# Reading an antibody interface on Toll-like receptor 3

Our target is Toll-like receptor 3, and the chain shown may be one domain of it: MKIPSNLSLDTQVLLLQSNLISHTNGELEALVNLTELDFSQNNFSTVEAVGLRSMNHLTTLHLEENQITELPDFCLKNLSNLQELYINHNRINSISAQRLEVFTTC

Starting antibody Fv, heavy chain (H:) and light chain (L:), each numbered sequentially: VH: EVQLEQSGAELMKPGASVKISCKATGYTYNNYYMEWIKQRPGHSLEWIGEIDSFDRETYYNEKVKGKVTFTADASSNTAYMQLSSLTSEDSAVYYCARYYEYSEYWGQGTTLTVSS VL: DIELTQSPATLSVTPGDSVSLSCRASQSVNYYIHWYQQKSHESPRLLIKYAKLRASGIPSRFSGSGSGTDFTLSINSVETEDFGVYFCQQRYDDPYTFGGGTKLDIK

The predicted pose of the binder on its target:
Amino acid sequence: MKIPSNLSLDTQVLLLQSNLISHTNGELEALVNLTELDFSQNNFSTVEAVGLRSMNHLTTLHLEENQITELPDFCLKNLSNLQELYINHNRINSISAQRLEVFTTC
Amino acid sequence: EVQLEQSGAELMKPGASVKISCKATGYTYNNYYMEWIKQRPGHSLEWIGEIDSFDRETYYNEKVKGKVTFTADASSNTAYMQLSSLTSEDSAVYYCARYYEYSEYWGQGTTLTVSS
Amino acid sequence: DIELTQSPATLSVTPGDSVSLSCRASQSVNYYIHWYQQKSHESPRLLIKYAKLRASGIPSRFSGSGSGTDFTLSINSVETEDFGVYFCQQRYDDPYTFGGGTKLDIK
């Protein structure tokens, strides 16, 4: 499933939960004002496939209930304002890591 | 470094079929779209469609419905485009292209010539 | 299908000139316009994505503007390596159509 093409540049909250999305192809790069992104209940296998590099204003990211196999690097370089990351109910190889709510600040 | 290497030029007769390959190196094939673009001599670029290398979902320009089939082989990092029932209108350069890490990479092109 | 009309068809300039290339869509494409450069015997190269974002490694003399139906690619102080054909592409709705191109020639 693809990201919708009717998004406003002013979008601050993007709710795309419960879809069949497995990656983006740069579609989110123009959404520089995005503060909240919900991709819970999709088909992502890595955090990198989400395409988050330019989202400096993002404060909340939902990735719970995907198929992610490893935790991202500490303090995702380009997410300097991230306050909440939900990544529970994935396929991370450590059970304790799957239950951690990661609050990141850089 | 990401590179897309396409199969070589093809000279075909009308009515035949041809399969063009596009091999990606420098990164894994998974989780990205591969696009296919046609350019006839003296004409603009025409988007043919794309294949999602993750789930093999395909999207075709309606103008090529029944003419073109996309496939992919994750183990060899290679995408394929098959054209069937060739006519002279299929003579063109065909490109594969992929978006990766804020850039778009293009294959070198495959020239297809269809003549009787 | 969304039609893109590029003008002028050919533009002849001297290195150092500044130029603007036009792309007009048959319906609104919001900001979903990419610009490409194609030099003779080469594959296209992505210059600008989403109307105004430069692709990685593209010199700052290239810039894009516009929204809706009218889009512009600007090249400040054209250099000799900039000569070639420029295409716009809409990515608002499939099929992702291209314009007819503008050829940038040396005067």

Every structure and effect in this talk is computed by a prediction model, and none has been confirmed by experiment.

## 1. Lysine in place of H:Tyr99, arginine in place of L:Tyr96

This double mutation is predicted to be strongly harmful, so the parent sequence stays. In the parent, H:Tyr99, in CDR-H3, packs on the receptor's Asn25 and Gly26 and hydrogen-bonds to its Glu29. L:Tyr96, in CDR-L3, hydrogen-bonds to the receptor's Lys2. The model finds no arrangement it trusts for the variant, so new contacts can't be read. One possible cost is arginine's positive charge near Lys2, which is also positive.

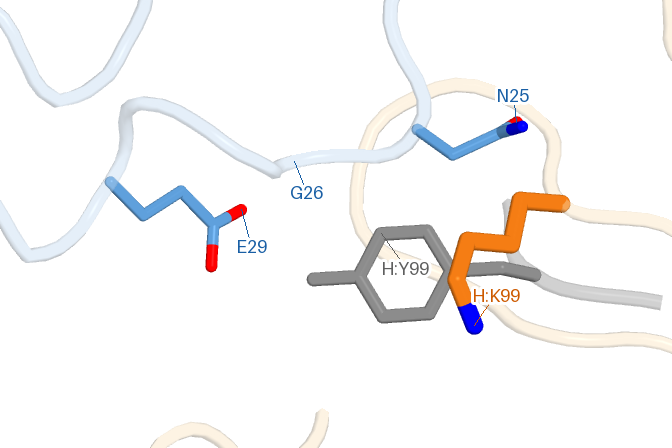
Lysine in place of H:Tyr99, with the old side chain in gray, the new one in orange and the receptor's Asn25, Gly26 and Glu29 in blue. Throughout, dashed lines are the polar contacts of just the one model drawn; some don't hold up in repeat predictions, and the text doesn't count them.

## 2. Asparagine in place of H:Tyr102

This single mutation underperforms in silico, and the parent sequence is kept. H:Tyr102 sits in CDR-H3, where it packs on the receptor's Glu29 and Arg53 and its side chain hydrogen-bonds to the backbone of Arg53. With asparagine, the model is unsure how the partners meet. Asparagine is smaller and has no aromatic ring, so it probably can't replace that packing.

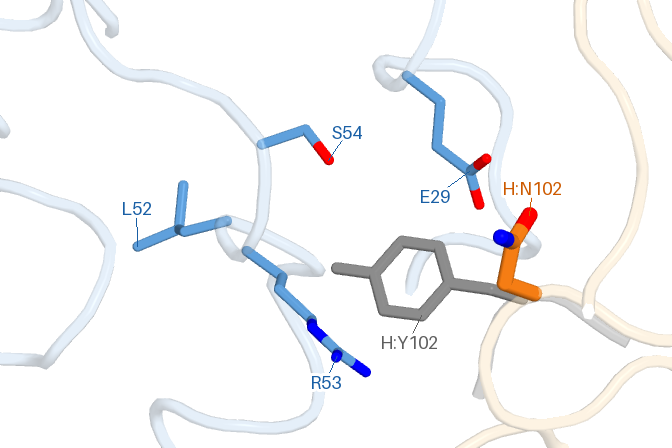
Asparagine in place of H:Tyr102, laid onto the earlier design's pose, near the receptor's Glu29, Leu52, Arg53 and Ser54.

## 3. Serine in place of H:Asp52, isoleucine in place of L:Leu53

The variant falls far behind in the prediction, and neither mutation is carried forward. H:Asp52, in CDR-H2, makes only slight contact with the receptor's Ser22 and His23, while L:Leu53, in CDR-L2, packs on Glu29 and Ala30. The variant's placement is again uncertain. Isoleucine is about as greasy as leucine, so the contacts don't explain so large a drop, nor say which mutation causes it.

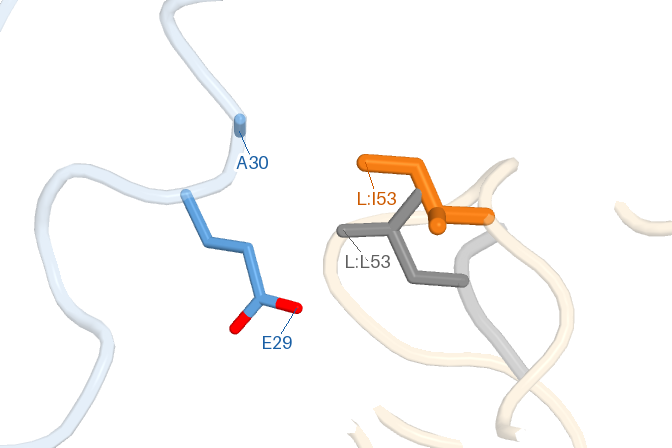
Isoleucine in place of L:Leu53, near the receptor's Glu29 and Ala30.

## 4. Glycine in place of H:Tyr32

Here the variant comes out ahead in the prediction, and H:Gly32 joins the parent sequence. The position is in CDR-H1, beside the receptor's His23 and Asn25. Tyrosine touches both only lightly, and so does glycine. The contacts therefore don't account for the gain; they show only that little was at stake in the large side chain.

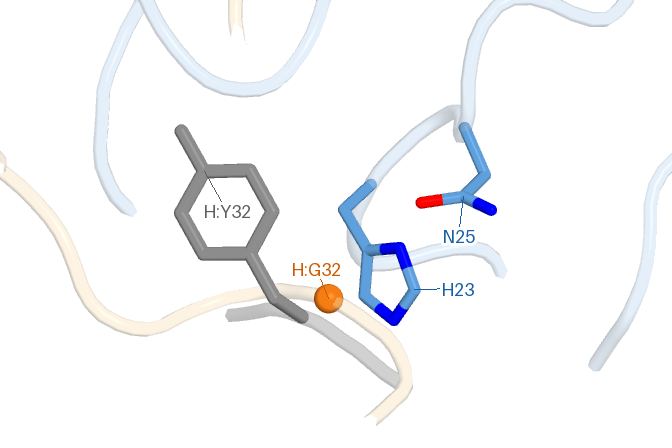
Glycine in place of H:Tyr32, near the receptor's His23 and Asn25.

## 5. Arginine in place of H:Gly32, arginine in place of H:Glu101

This pair is expected to hurt badly, so the parent sequence keeps H:Gly32 and H:Glu101. Before the change, H:Gly32 lightly touches His23 and Asn25, and H:Glu101, in CDR-H3, lightly touches the receptor's Arg53. No trustworthy placement emerges afterward. A plausible problem is charge: arginine at 101 swaps a negative neighbor of Arg53 for a positive one.

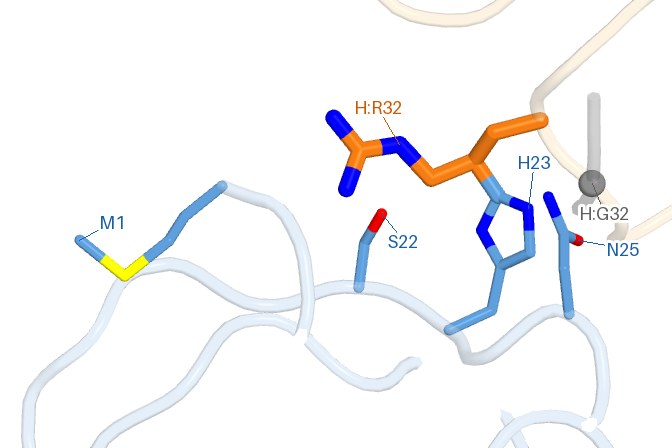
Arginine in place of H:Gly32, near the receptor's Met1, Ser22, His23 and Asn25.

## 6. Aspartate in place of L:Tyr31, phenylalanine in place of L:Tyr50

The variant is predicted to be harmful, and the parent sequence stands. In CDR-L1, L:Tyr31 hydrogen-bonds through its side chain to the backbone of the receptor's Leu7 and packs on Leu9 and Ala30; aspartate keeps only the Leu9 contact. In CDR-L2, L:Tyr50 bonds to the backbone of Gly26 and Glu27, and phenylalanine, which has no hydroxyl, loses those bonds while packing on Leu9 and Ala30. The whole pose shifts. H:Tyr33, H:Phe54 and H:Tyr99 each lose packing, though H:Asn31, H:Gly32 and H:Asp52 gain hydrogen bonds.

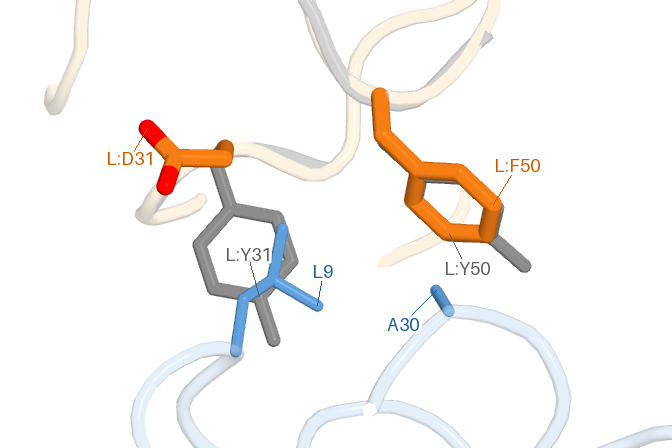
Phenylalanine in place of L:Tyr50 and aspartate in place of L:Tyr31, with the old binder laid onto the new pose, near the receptor's Leu9 and Ala30.

## 7. Glutamate in place of H:Tyr102, histidine in place of L:Tyr92

This variant outperforms its parent in silico, and both mutations are carried forward. H:Tyr102 packs on the receptor's Glu29, Arg53 and Ser54 and bonds to the backbone of the last two; glutamate keeps only the packing on Arg53. In CDR-L3, position 92 holds its backbone hydrogen bond to Ser5 with either residue. H:Glu101 now packs on Arg53 too. Negative charge near positive Arg53 may outweigh the lost contacts, but the pair was not separated.

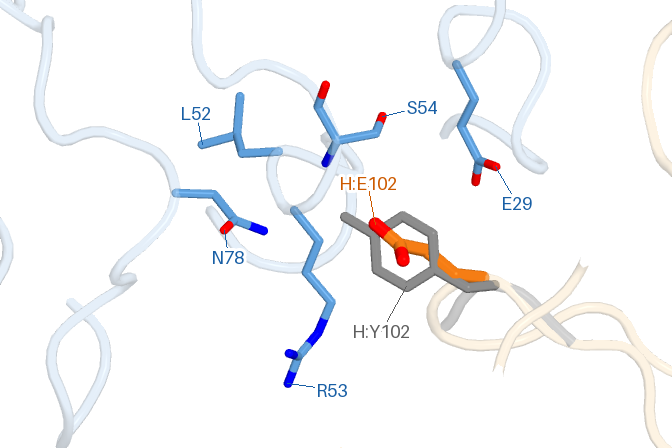
Glutamate in place of H:Tyr102, near the receptor's Glu29, Leu52, Arg53, Ser54 and Asn78.

## 8. Arginine in place of H:Thr28

The mutation is predicted to be harmless, with no real gain, so the parent sequence keeps threonine. H:Thr28, in CDR-H1, has no steady contact with the receptor. Arginine forms a salt bridge with Glu48, as opposite charges can. Nearby, H:Asn31 trades its hydrogen bond to Ser45 for one to the backbone of Ser22. The new salt bridge apparently adds little overall.

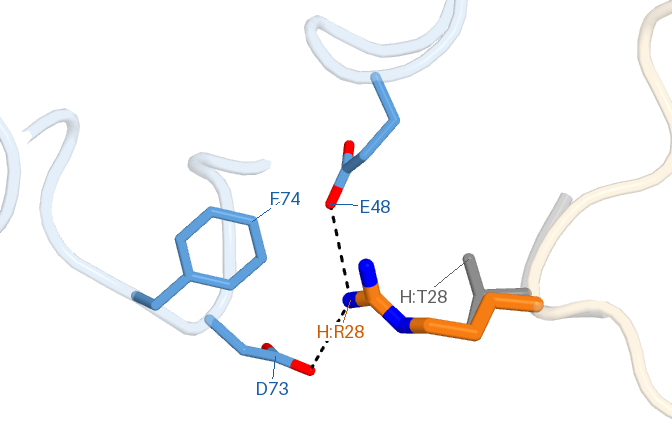
Arginine in place of H:Thr28, near the receptor's Glu48, Asp73 and Phe74.

## 9. Tyrosine in place of H:Gly32, serine in place of L:Tyr31

The variant lands far behind in the prediction, and the parent sequence is unchanged. H:Tyr32 does gain packing and a backbone hydrogen bond to the receptor's Asn25. L:Ser31, however, packs only on Leu9, losing Ala30 and the bond to Leu7's backbone; serine is probably too small to do tyrosine's job. The pose shifts as well: H:Tyr29, H:Asn31 and H:Tyr33 lose contacts, while L:Tyr32 and L:His92 gain packing on Asn6.

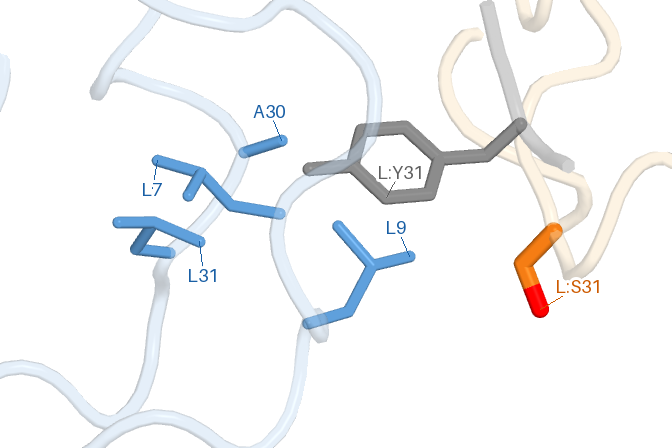
Serine in place of L:Tyr31, near the receptor's Leu7, Leu9, Ala30 and Leu31.

## 10. Tyrosine in place of H:Gly32, threonine in place of H:Tyr33

Together these mutations are predicted to be helpful, and both enter the parent sequence, returning position 32 to its starting residue. H:Tyr32 only grazes the receptor's His23. H:Tyr33 had packed on Lys2, His23 and Asn25; threonine instead hydrogen-bonds to His23 and Asn25, and its backbone also bonds to His23. A small polar residue seems to suit these polar neighbors. Elsewhere, H:Phe54 gains packing on Asn43, but H:Asp52 loses His23 and H:Glu102 comes near like-charged Glu29. The pair shares the credit.

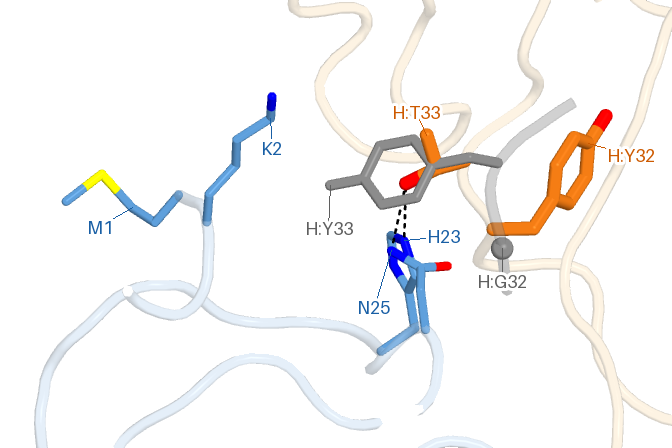
Threonine in place of H:Tyr33 and tyrosine in place of H:Gly32, near the receptor's Met1, Lys2, His23 and Asn25.

## 11. Threonine in place of H:Tyr99, phenylalanine in place of L:Tyr31

This combination is expected to hurt a great deal, so both tyrosines stay. H:Thr99 still packs on the receptor's Asn25 but loses Gly26 and the hydrogen bond to Glu29. L:Phe31 keeps its packing on Leu9 and Ala30 and loses only the bond to Leu7's backbone. The missing hydroxyls are a likely part of the cost, though the two effects can't be divided.

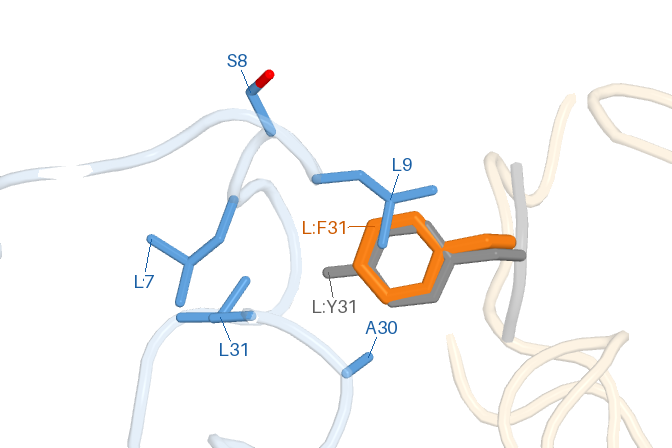
Phenylalanine in place of L:Tyr31, near the receptor's Leu7, Ser8, Leu9, Ala30 and Leu31.

## 12. Glutamate in place of L:Tyr96

Tested alone, this mutation is predicted to be harmless, and the parent sequence keeps its tyrosine. L:Tyr96 hydrogen-bonds to the receptor's Lys2, whereas glutamate has no steady contact. Yet L:Asp94 now forms a salt bridge with Lys2. That replacement partner may be why the loss costs so little.

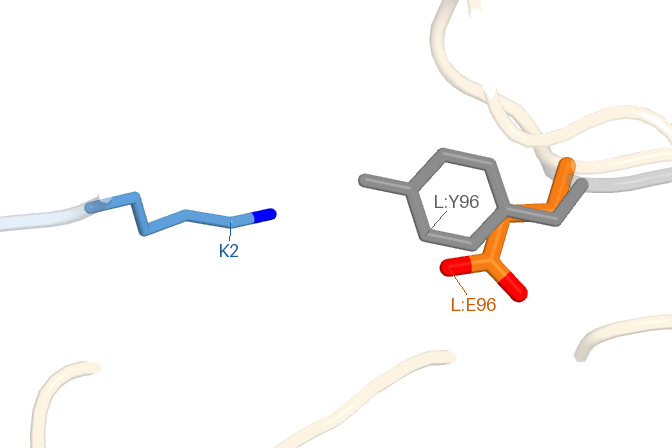
Glutamate in place of L:Tyr96, near the receptor's Lys2.

## 13. Glutamate in place of H:Tyr29

This one also makes almost no difference in the prediction, and tyrosine remains. H:Tyr29, in CDR-H1, packs on the receptor's Glu48 and Ala49. Glutamate keeps Ala49 and gains a hydrogen bond to Thr46, but its negative charge lies close to that of Glu48. The gain and the repulsion may roughly cancel.

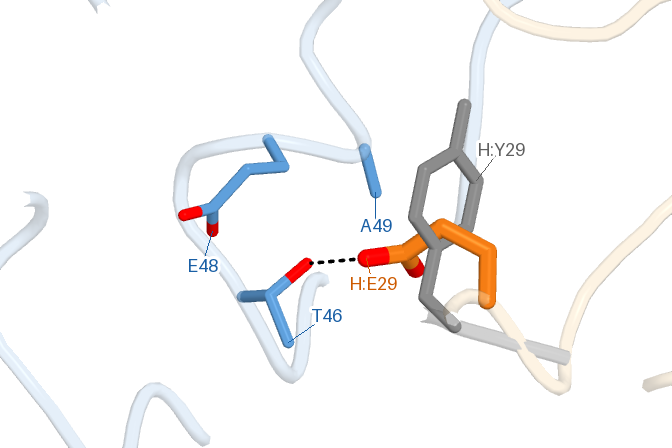
Glutamate in place of H:Tyr29, near the receptor's Thr46, Glu48 and Ala49.

## 14. Glutamine in place of H:Glu50, leucine in place of L:Asn30

The variant roughly ties with its parent in silico, so neither mutation is kept. In CDR-H2, H:Glu50 makes a salt bridge with the receptor's Lys2; uncharged glutamine barely reaches it. In CDR-L1, L:Asn30 only brushes Leu7, while leucine packs on Asn6. L:Tyr32 and L:His92 also move onto Asn6, and the bond to Ser5's backbone passes from the first side chain to the second. New packing may offset the lost salt bridge.

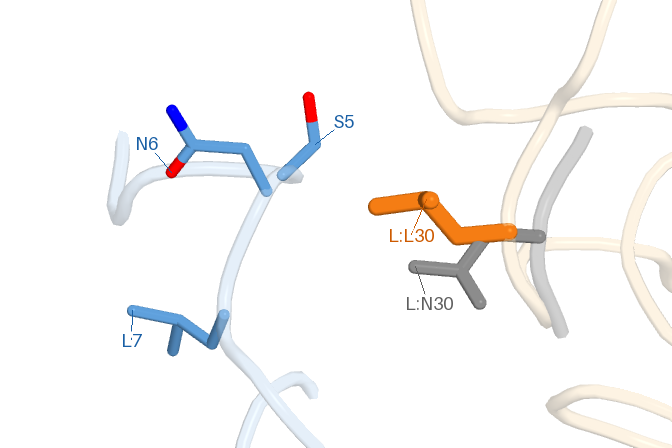
Leucine in place of L:Asn30, near the receptor's Ser5, Asn6 and Leu7.

## 15. Lysine in place of H:Glu101, leucine in place of L:Tyr31

The prediction puts this variant behind, and the parent sequence holds. H:Glu101 has a salt bridge with the receptor's Arg53. Lysine finds another with Glu48, but leaves two positive charges close together at Arg53, a plausible penalty. L:Leu31 packs on Leu9 alone, without tyrosine's hold on Ala30 and Leu7's backbone. L:Tyr50 and L:Leu53 lose some packing too.

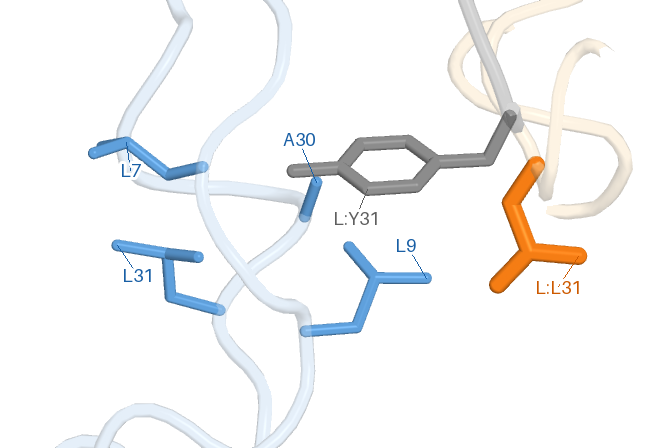
Leucine in place of L:Tyr31, near the receptor's Leu7, Leu9, Ala30 and Leu31.

## 16. Tyrosine in place of H:Asn31, leucine in place of H:Tyr99

This variant is predicted to be strongly harmful, and both residues revert. H:Asn31, in CDR-H1, packs on the receptor's Ser22 and His23 and hydrogen-bonds to Ser45; tyrosine packs on His23, Ser45 and Ala49 without that bond. H:Leu99 keeps only Asn25. H:Thr33 also loses its hydrogen bonds to His23. Leucine can't hydrogen-bond through its side chain, so losing Glu29 probably contributes.

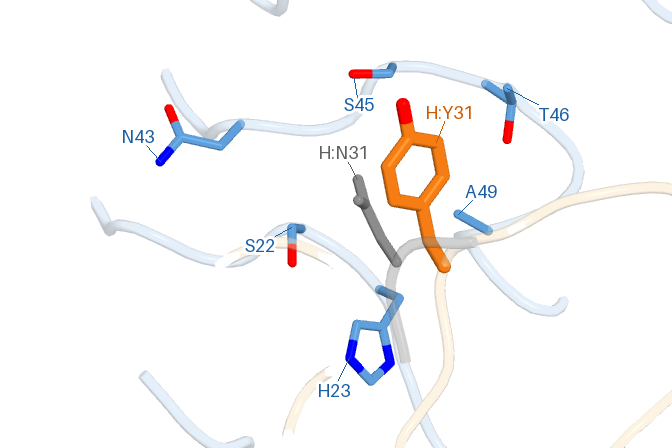
Tyrosine in place of H:Asn31, near the receptor's Ser22, His23, Asn43, Ser45, Thr46 and Ala49.

## 17. Leucine in place of L:Tyr31, valine in place of L:His92

The variant underperforms in silico, leaving the parent sequence as it was. L:Val92 retains the backbone hydrogen bond to the receptor's Ser5. L:Leu31 again packs only on Leu9, and its side chain can't replace the bond to Leu7's backbone, a likely weakness. H:Asp55 and H:Glu57 gain bonds to Met1's backbone, but L:Tyr50 and L:Leu53 lose packing.

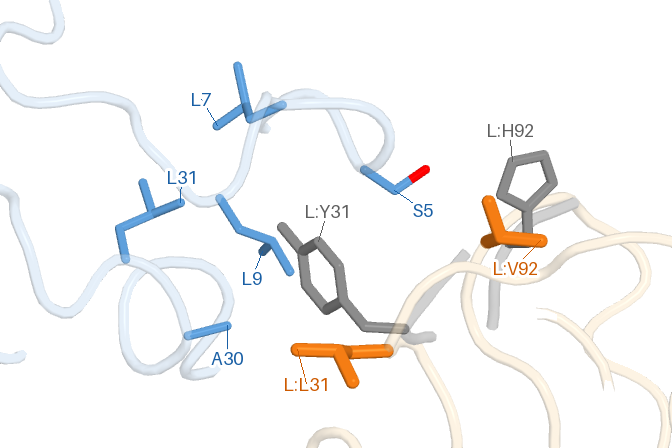
Leucine in place of L:Tyr31 and valine in place of L:His92, near the receptor's Ser5, Leu7, Leu9, Ala30 and Leu31.

## The design that remains

The best design overall is variant 10, predicted to be far better than the start. It differs from the start by H:Thr33, H:Glu102 and L:His92: VH: EVQLEQSGAELMKPGASVKISCKATGYTYNNYTMEWIKQRPGHSLEWIGEIDSFDRETYYNEKVKGKVTFTADASSNTAYMQLSSLTSEDSAVYYCARYYEESEYWGQGTTLTVSS VL: DIELTQSPATLSVTPGDSVSLSCRASQSVNYYIHWYQQKSHESPRLLIKYAKLRASGIPSRFSGSGSGTDFTLSINSVETEDFGVYFCQQRHDDPYTFGGGTKLDIK

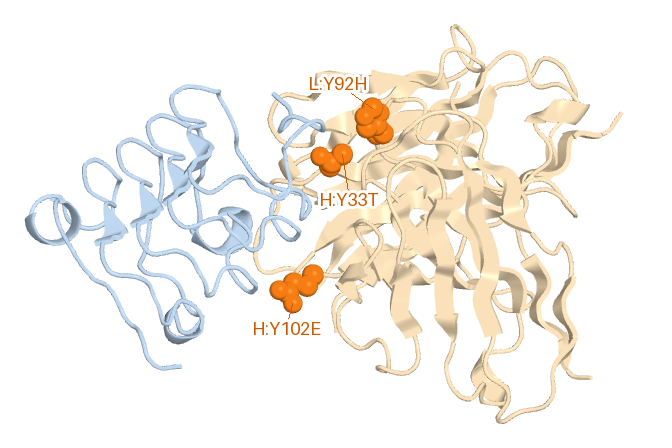
The whole final complex, with the receptor in pale blue, the binder in pale orange and the side chains that differ from the start as orange spheres.

## What this receptor wants from a binder

The predictions favor tyrosine at L:31, which reaches Leu7's backbone, Leu9 and Ala30. Aspartate, serine, phenylalanine and leucine all fall behind there, though always alongside another mutation. They also favor tyrosine at H:99, for Asn25, Gly26 and Glu29; lysine, threonine and leucine all coincide with large losses, again never alone.

Near Arg53, they favor negative charge at H:101 and H:102. Avoid arginine or lysine at 101, with the caution that both were tested in pairs. At 102, asparagine loses on its own, while glutamate gains in company with L:His92.

Facing His23 and Asn25, small, polar threonine at H:33 looks promising, though it arrived with H:Tyr32. Position 32 itself seems to depend on its surroundings: glycine helps in one parent sequence, and tyrosine is part of a gain in another.

Lys2 accepts hydrogen-bonding or negative partners and appears forgiving, since glutamate at L:96 costs almost nothing. The outer positions H:28 and H:29 also tolerate change. H:Asp52 and L:Leu53 are best left alone until each is tested separately.